The binder covers a patch of EvgA, a DNA-binding transcriptional activator from Escherichia coli, where an exposed strand edge rich in aromatic side chains lies among helices and loops. The binder is a 75-residue miniprotein with three strands and two helices.

Target sequence: MNAIIIDDHPLAIAAIRNLLIKNDIEILAELTEGGSAVQRVETLKPDIVIIDVDIPGVNGIQVLETLRKRQYSGIIIIVSAKNDHFYGKHCADAGANGFVSKKEGMNNIIAAIEAAKNGYCYFPFSLNRFVGSLTSDQQKTRLLIETRKLVSCGIF

Starting binder, which serves as the first lead: DDDDDINYVIIRRSTPKTYEAVVAVKVGGQYYRVELPPDTTLTFDAALDLASSLAKSKSAGLDAEALKKYVALLQ

Modelled complex:
């Protein structure tokens, strides 16, 4: 599999690069701004795009929205330096395969990619949510758990 | 807090706005598998509410065996 990284922070780019290489993911390009991102993705046709929210020019969410409107079918993982659950729903609705914070290290990027390879999405949630949006059947389901430790590859 | 533990939900998209299942929840660096009844459909917010409820149940001291019993009875 191959990827494009879009992030304007040199340390983040280096960390993501090393993580992807370690997991046998080829890097086609490393971009530092959003203005050329859509064209570069359409030209290089990566399997994976990793996009920081806060990039110069066209921001990461706008890149996501444009790529999906133009029917890019690859994996899109949004990353953020912030623990910001607000963007998670917007990114999900726009068609992202995951939203990951960079705060706790980069391993969640690989978990999100592995989930996406298996047709799943990877999104943060807050413990402060109310359960009022669940139906009665879904409320019964909220007691359904299977306790298991999973590595990124082992959850599928 | 000083651990910066972010909780994640792993879900399968069914339509652009609906999700068929919460498959796993990551809490405190560990993954917990969730099995839903067949043909369960969730909105994004319902999936996150379910994930939050499961994480709180774990934190509130319910042991995994008690929750497994409830899972078996609800099928």
């Amino acid at each position: 599999m191959n990827a494009i990284i879009i992030d304007d922070h040199p340390l983040a780019i280096a960390a993501i690069r090393n993580l992807l290489i370690k997991n046998d993911i080829e890097i086609l390009a490393e971009l530092t701004e959003g203005g050329s991102a859509v064209q570069r993705v359409e030209t290089l046709k990566p399997d994976i795009v990793i996009i920081d929210v806060d990039i110069p020019g066209v921001n990461g969410i706008q890149v996501l929205e444009t790529l999906r409107k133009r029917q890019y079918s690859g994996i899109i993982i949004i990353v953020s330096a912030k623990n910001d659950h607000f963007y998670g729903k917007h990114c999900a609705d726009a068609g992202a395969n995951g939203f990951v914070s960079k705060k706790e290290g980069m391993n969640n990027i690989i978990a999100a990619i592995e989930a996406a390879k298996n047709g799943y999405c990877y999104f943060p949630f807050s413990l402060n949510r109310f359960v009022g949006s669940l139906t009665s059947d879904q409320q019964k389901t909220r007691l359904l758990i299977e306790t298991r430790k999973l590595v990124s590859c082992g959850i599928f | 807090d000083d651990d910066d533990d972010i909780n994640y939900v792993i879900i399968r998209r069914s339509t652009p706005k609906t999700y068929e299942a919460v498959v796993a929840v990551k809490v405190g660096g560990q993954y917990y598998r969730v099995e839903l009844p067949p043909d369960t459909t969730l909105t994004f917010d319902a999936a996150l509410d379910l994930a939050s409820s499961l994480a709180k149940s774990k934190s509130a001291g319910l042991d995994a065996e008690a929750l497994k019993k409830y899972v078996a009875l609800l099928q």

All structures and effects on binding here are computed, not measured.

## Mutant 1

What happens to binding if we go with Leu36Pro/Leu48Arg? It is predicted to get far weaker. In the current lead, loop residue Leu36 only grazes target Thr141, while Leu48, in the first helix, rests on target Phe125 and Arg129. The mutant has no reliable modelled pose. A positive charge beside Arg129 may be unwelcome, though proline could also distort the loop.

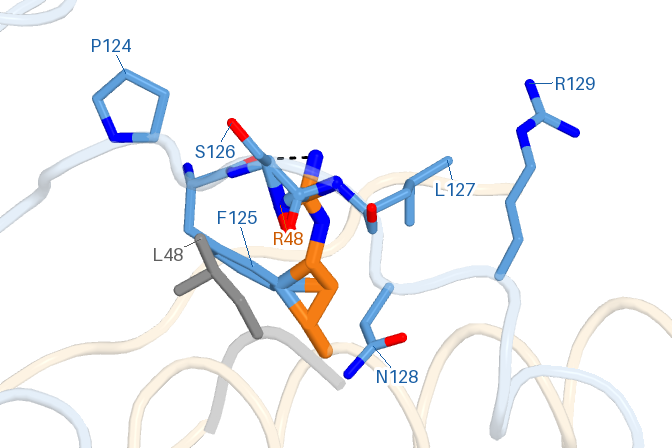
Leu48Arg near target Phe125 and Arg129, with the old side chain gray, the new one orange and target residues blue. Here and below, any dashes link polar atoms that lie close in one sampled model; the text goes by what most predictions agree on, which may be fewer bonds.

## Mutant 2

Would Tyr8Ile/Arg12Ile bind any differently from the current lead? Yes, far more weakly, by prediction. Tyr8, on the binder's first strand, nestles among target Val100, Asn108, Tyr122, Phe123 and Pro124 and hydrogen-bonds to the Ser101 backbone. Arg12, in the following loop, hydrogen-bonds to target Tyr120. Isoleucine can make neither side-chain bond, which may be why the mutant cannot be placed with confidence.

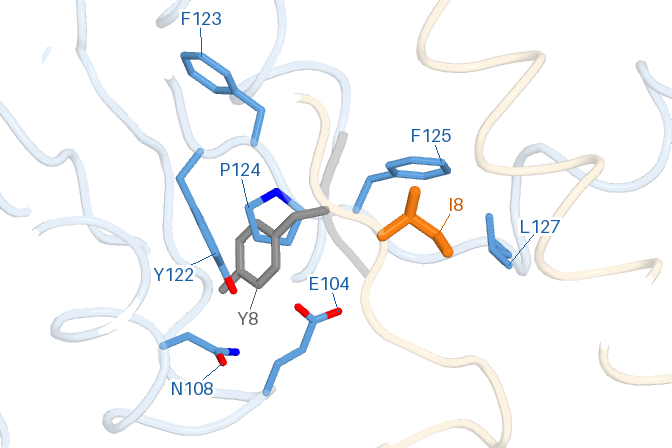
Tyr8Ile among target Asn108, Tyr122, Phe123 and Pro124.

## Mutant 3

What is the expected effect of Arg12Phe/Ser52Ile? It is expected to diminish binding greatly. Arg12 is again replaced, along with Ser52 of the first helix, which lies against target Phe125 and hydrogen-bonds to the backbone of Ser126 and Leu127. No dependable pose emerges, but a branched, oily side chain plausibly fits poorly where a small hydroxyl meets backbone.

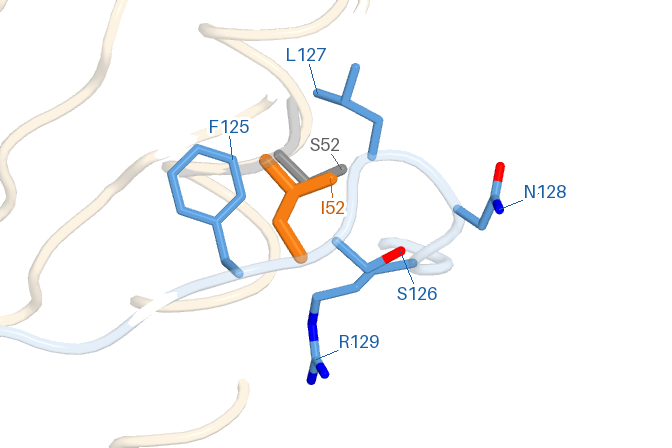
Ser52Ile, laid onto the earlier pose, beside target Phe125, Ser126 and Leu127.

## Mutant 4

After Arg13Phe/Tyr31Met, how well does the binder bind? Much less well, according to the prediction. Loop residue Arg13 hydrogen-bonds to the backbone of target Ala92 and Ala96, and Tyr31, on the third strand, to target Tyr122. Both changes remove polar groups, and with the mutant's position uncertain, either could be responsible.

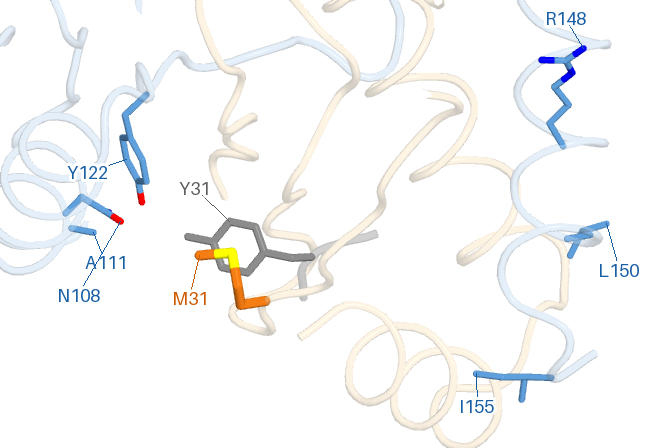
Tyr31Met near target Tyr122 and Leu150.

## Mutant 5

Is binding lower or higher after Ile11Ala? Predicted binding is lower. This first-strand position keeps its backbone hydrogen bond with target Cys121, but alanine no longer packs against that residue. Side-chain bulk seems useful here, and a new hydrogen bond from binder Ser53 to target Arg142 does not make up the difference.

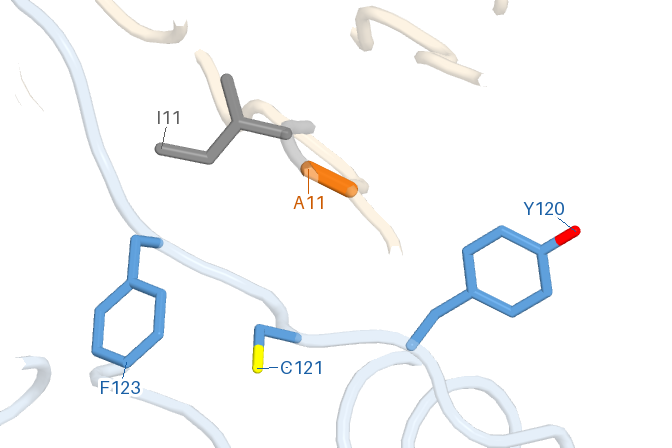
Ile11Ala beside target Tyr120, Cys121 and Phe123.

## Mutant 6

Is Asp45Trp worse at binding than the current lead? Yes, it is modelled as worse. Asp45, in the first helix, forms a salt bridge with target Arg129 and touches target Lys89. Tryptophan leans on both but cannot balance their charge, which probably explains the loss. The binder also shifts, and its Asp49 loses a hydrogen bond to target Ser133.

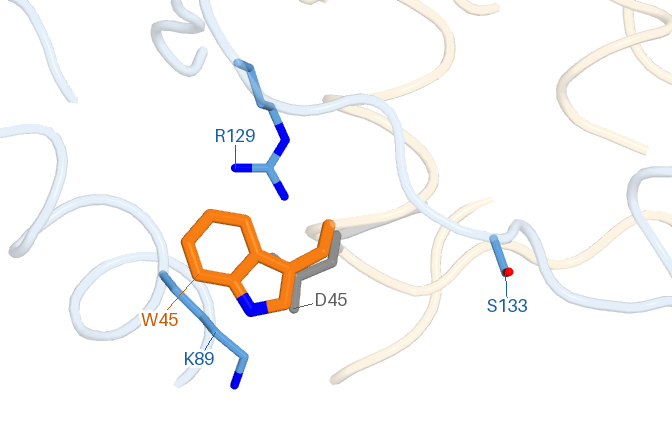
Asp45Trp with target Lys89, Arg129 and Ser133.

## Mutant 7

What happens if we try Ile11Leu/Arg13Tyr? Predicted binding is roughly unchanged, so the current lead stays. Leu11 keeps the backbone bond to target Cys121 but loses the packing. In a shifted pose, Tyr13 trades arginine's bonds to the target backbone for one to Asn97 and lies against target Tyr120 and Cys121. The gains may offset the losses.

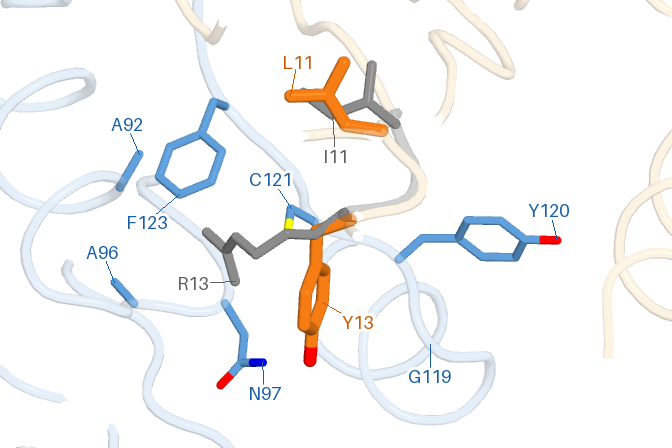
Ile11Leu/Arg13Tyr near target Ala92, Asn97, Tyr120 and Cys121.

## Mutant 8

Would Ala46Gln/Leu54Val make the binder hold on any differently? Yes, more strongly in the prediction, and it becomes the current lead. Both positions lie in the first helix. Ala46 only skims target Ser133, Leu134 and Gln138, and Gln46 finds no consistent partner in this model; position 54 brushes target Ile145 before and after. The contacts do not explain the gain.

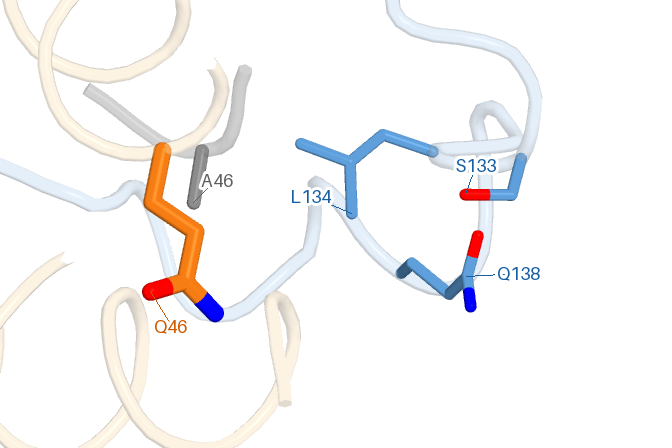
Ala46Gln near target Ser133, Leu134 and Gln138.

## Mutant 9

What effect should we expect from Asn7Arg/Ile11Ala? Binding is expected to fall steeply. These first-strand residues pair their backbones with target Phe125 and Cys121, respectively, and the mutant settles into no trustworthy pose. Ile11Ala is unfavorable alone in the starting design, and Asn7Arg may add to the damage.

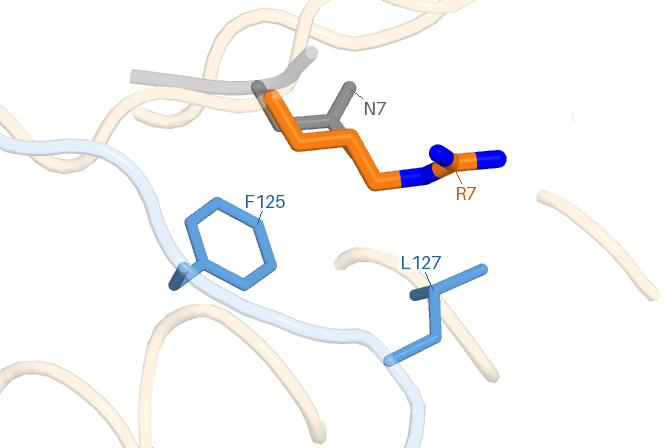
Asn7Arg beside target Phe125 and Leu127.

## Mutant 10

How well does the binder do after Ala24Ile? It is predicted to bind better, and the change is carried forward. On the second strand, alanine scarcely reaches target Ile155, whereas isoleucine presses against target Leu150 and Phe156. The larger side chain appears to fill space along a hydrophobic patch. Binder Lys26 also gains a hydrogen bond to target Tyr122, while binder Val23 leaves target Tyr120.

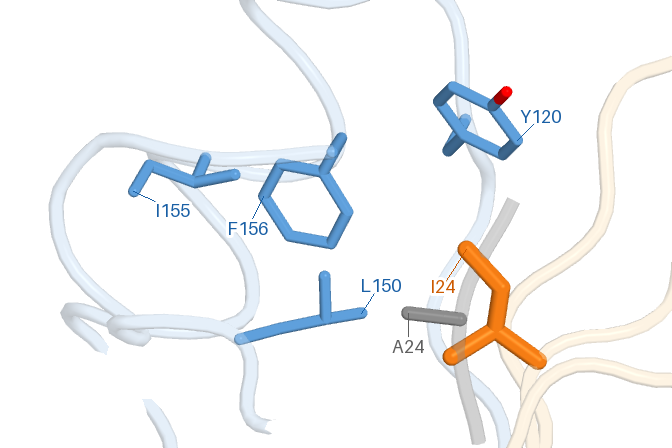
Ala24Ile with target Leu150, Ile155 and Phe156.

## Mutant 11

Does Tyr32Val/Ala51Asp leave binding lower or higher? Far lower, as computed. Third-strand Tyr32 rests on target Thr147, and first-helix Ala51 on target Phe125. Burying a carboxylate against that ring would probably be costly, but there is no convincing pose to inspect, and losing the tyrosine may matter too.

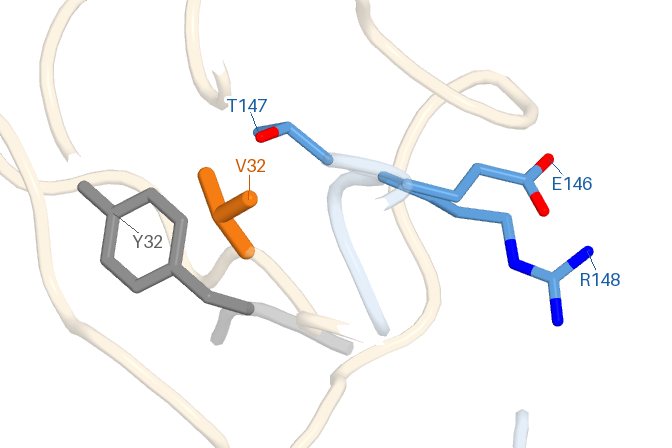
Tyr32Val, laid onto the earlier pose, near target Glu146, Thr147 and Arg148.

## Mutant 12

Is Asn7Arg/Lys69Glu a poorer binder than the current lead? Yes, it is predicted to be much poorer. Arg7 keeps the backbone bond to target Phe125 and reaches Leu127, but the binder moves: its Val9 leaves Phe125 and its Ser52 loses the bond to Leu127. Position 69, in the second helix, has no regular target contact in either form. Both mutants carrying Arg7 fare badly, though neither isolates it.

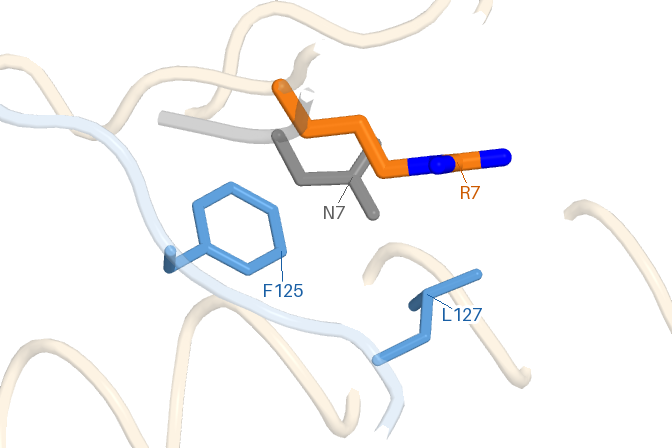
Asn7Arg with target Phe125 and Leu127.

## Mutant 13

What becomes of binding with Leu36Phe/Leu74Phe? It weakens sharply in the prediction. Loop residue Leu36 now sits against target Thr141, while Leu74, in the second helix, makes no stable contact with the target. The mutant's placement is unresolved. The rings might crowd the interface or the binder's own fold.

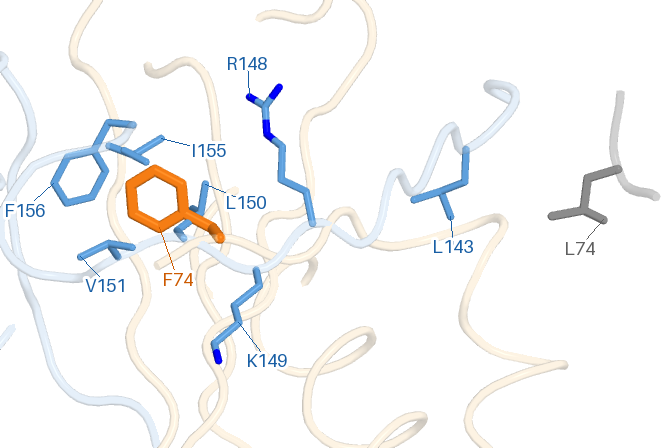
Leu74Phe, laid onto the earlier pose, with target Leu143, Leu150 and Phe156.

## Mutant 14

Would Val9Ile/Tyr32Ser bind any differently? Yes, it is expected to bind more weakly. On the first strand, Ile9 keeps valine's backbone bond and packing with target Phe123 but loses Phe125, and Ser32 gives up the contact with target Thr147. As the pose shifts, binder Ile24 and Leu48 part from target Phe156 and Phe125, respectively, suggesting a generally looser fit.

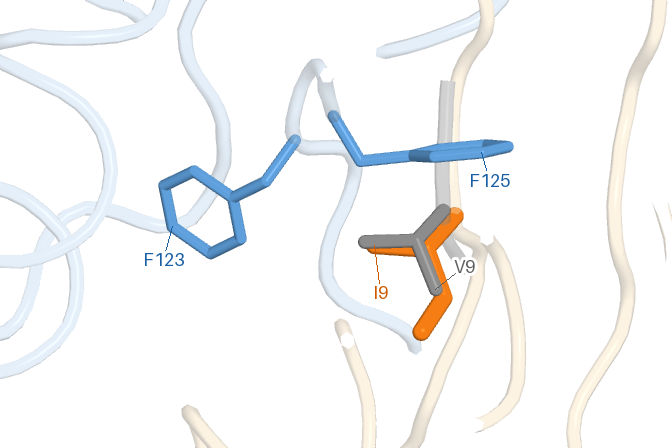
Val9Ile beside target Phe123 and Phe125.

## Mutant 15

What is Tyr70Leu expected to do to binding? It is expected to have essentially no effect, and the current lead stays. Neither side chain at this second-helix position consistently meets the target, which may explain the tolerance. Binder Val9 slips off target Phe125 without evident cost.

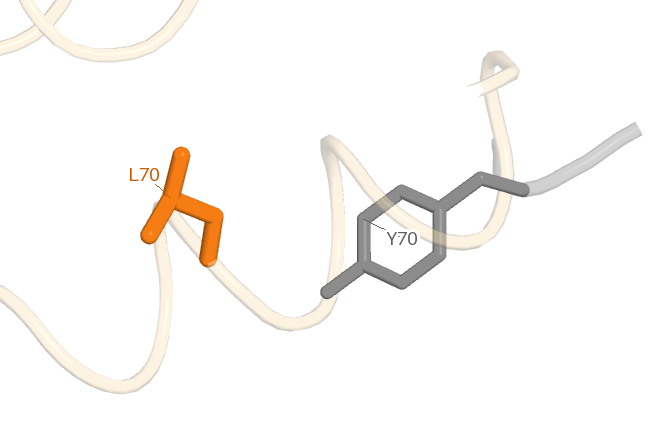
Tyr70Leu, with the old binder laid onto the new pose and no target residue close enough to draw.

## Mutant 16

After Tyr8Thr/Leu42Tyr, how well does the binder hold? Far less well, by prediction. Of Tyr8's many target partners, threonine keeps only Tyr122. Loop position 42 gains contact with target Leu134, but binder Lys26 loses its bond to Tyr122 and binder Leu48 leaves target Phe125. The vacated tyrosine site is a plausible cause, though it is not tested alone.

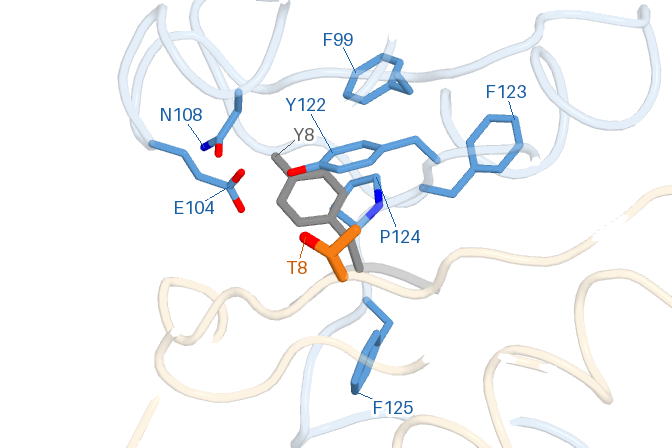
Tyr8Thr among target Asn108, Tyr122, Phe123 and Pro124.

## Mutant 17

Is binding lower or higher with Ile6Asn/Thr41Arg? Modelled binding is higher, making this mutant the current lead. Just before the first strand, Ile6 touches target Glu104 and bonds to it through the backbone; Asn6 instead hydrogen-bonds to target Asn108. Loop position 41 goes from no regular contact to grazing target Gln138, and binder Val9 leaves target Phe125. The new hydrogen bond may help, but the credit belongs to the pair.

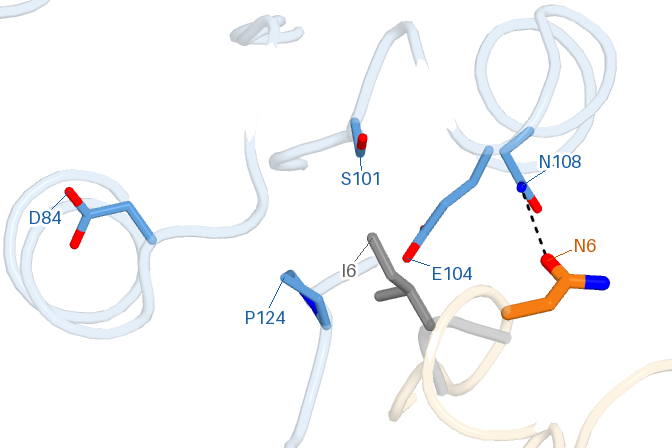
Ile6Asn near target Glu104 and Asn108.

## Mutant 18

Does Tyr8Phe/Val71Pro bind worse than the current lead? Yes, far worse in the prediction. Lacking the hydroxyl, Phe8 loses the bond to target Ser101 and packs only against Tyr122. Pro71 gives up valine's faint contact with target Ile145 and may disrupt the second helix, so the hydroxyl cannot be assigned all the blame.

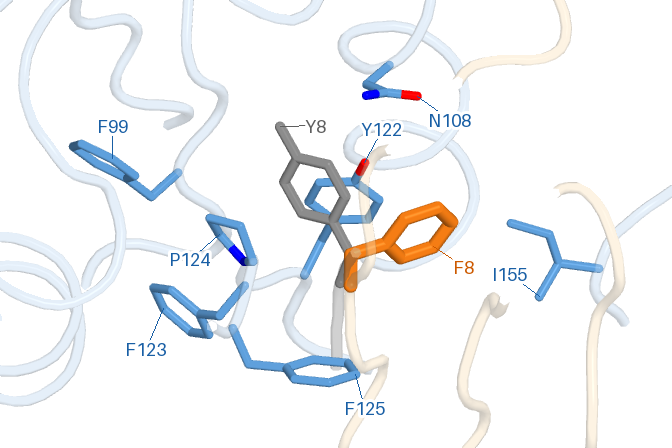
Tyr8Phe among target Asn108, Tyr122, Phe123 and Pro124.

## What the target wants

The best design is mutant 17, which carries Ile6Asn/Ala24Ile/Thr41Arg/Ala46Gln/Leu54Val. It is predicted to bind far better than the start, with a confidently modelled interface.

Final sequence: DDDDDNNYVIIRRSTPKTYEAVVIVKVGGQYYRVELPPDTRLTFDQALDLASSVAKSKSAGLDAEALKKYVALLQ

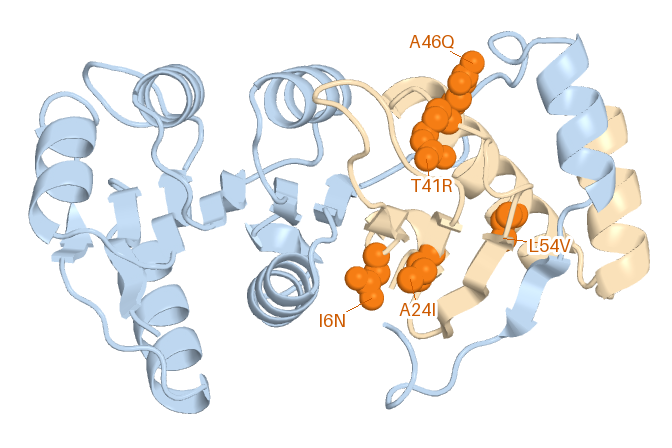
The final complex, with the target pale blue, the binder pale orange and side chains that differ from the start as orange spheres.

The predictions favor a binder that pairs strands with EvgA. Binder positions 7, 9 and 11 bond to the backbone of target Phe125, Phe123 and Cys121, and in the final design binder Tyr31 and Arg33 do likewise with target Leu150 and Arg148. Tyrosine appears best suited to position 8, offering both a ring and a hydroxyl, and a sizeable aliphatic residue to 11. Isoleucine at 24, facing the hydrophobic patch around target Phe156, is the only gain traced to a single change.

Along the binder's first helix, the favored design covers target Phe125 with nonpolar Leu48, Ala51 and Ala55, sets small, polar Ser52 against the target backbone, and meets target Arg129 with acidic Asp45 and Asp49. At the margins, binder Asn6 and Gln46 end up hydrogen-bonding to target Asn108 and Gln138.

The predictions argue against shrinking binder position 11 to alanine or trading the charge at 45 for aromatic bulk. More tentatively, since these changes come in pairs, they discourage replacing Tyr8 or Tyr32, putting arginine at 7, adding charge at 48 or 51, and introducing proline at 36 or 71.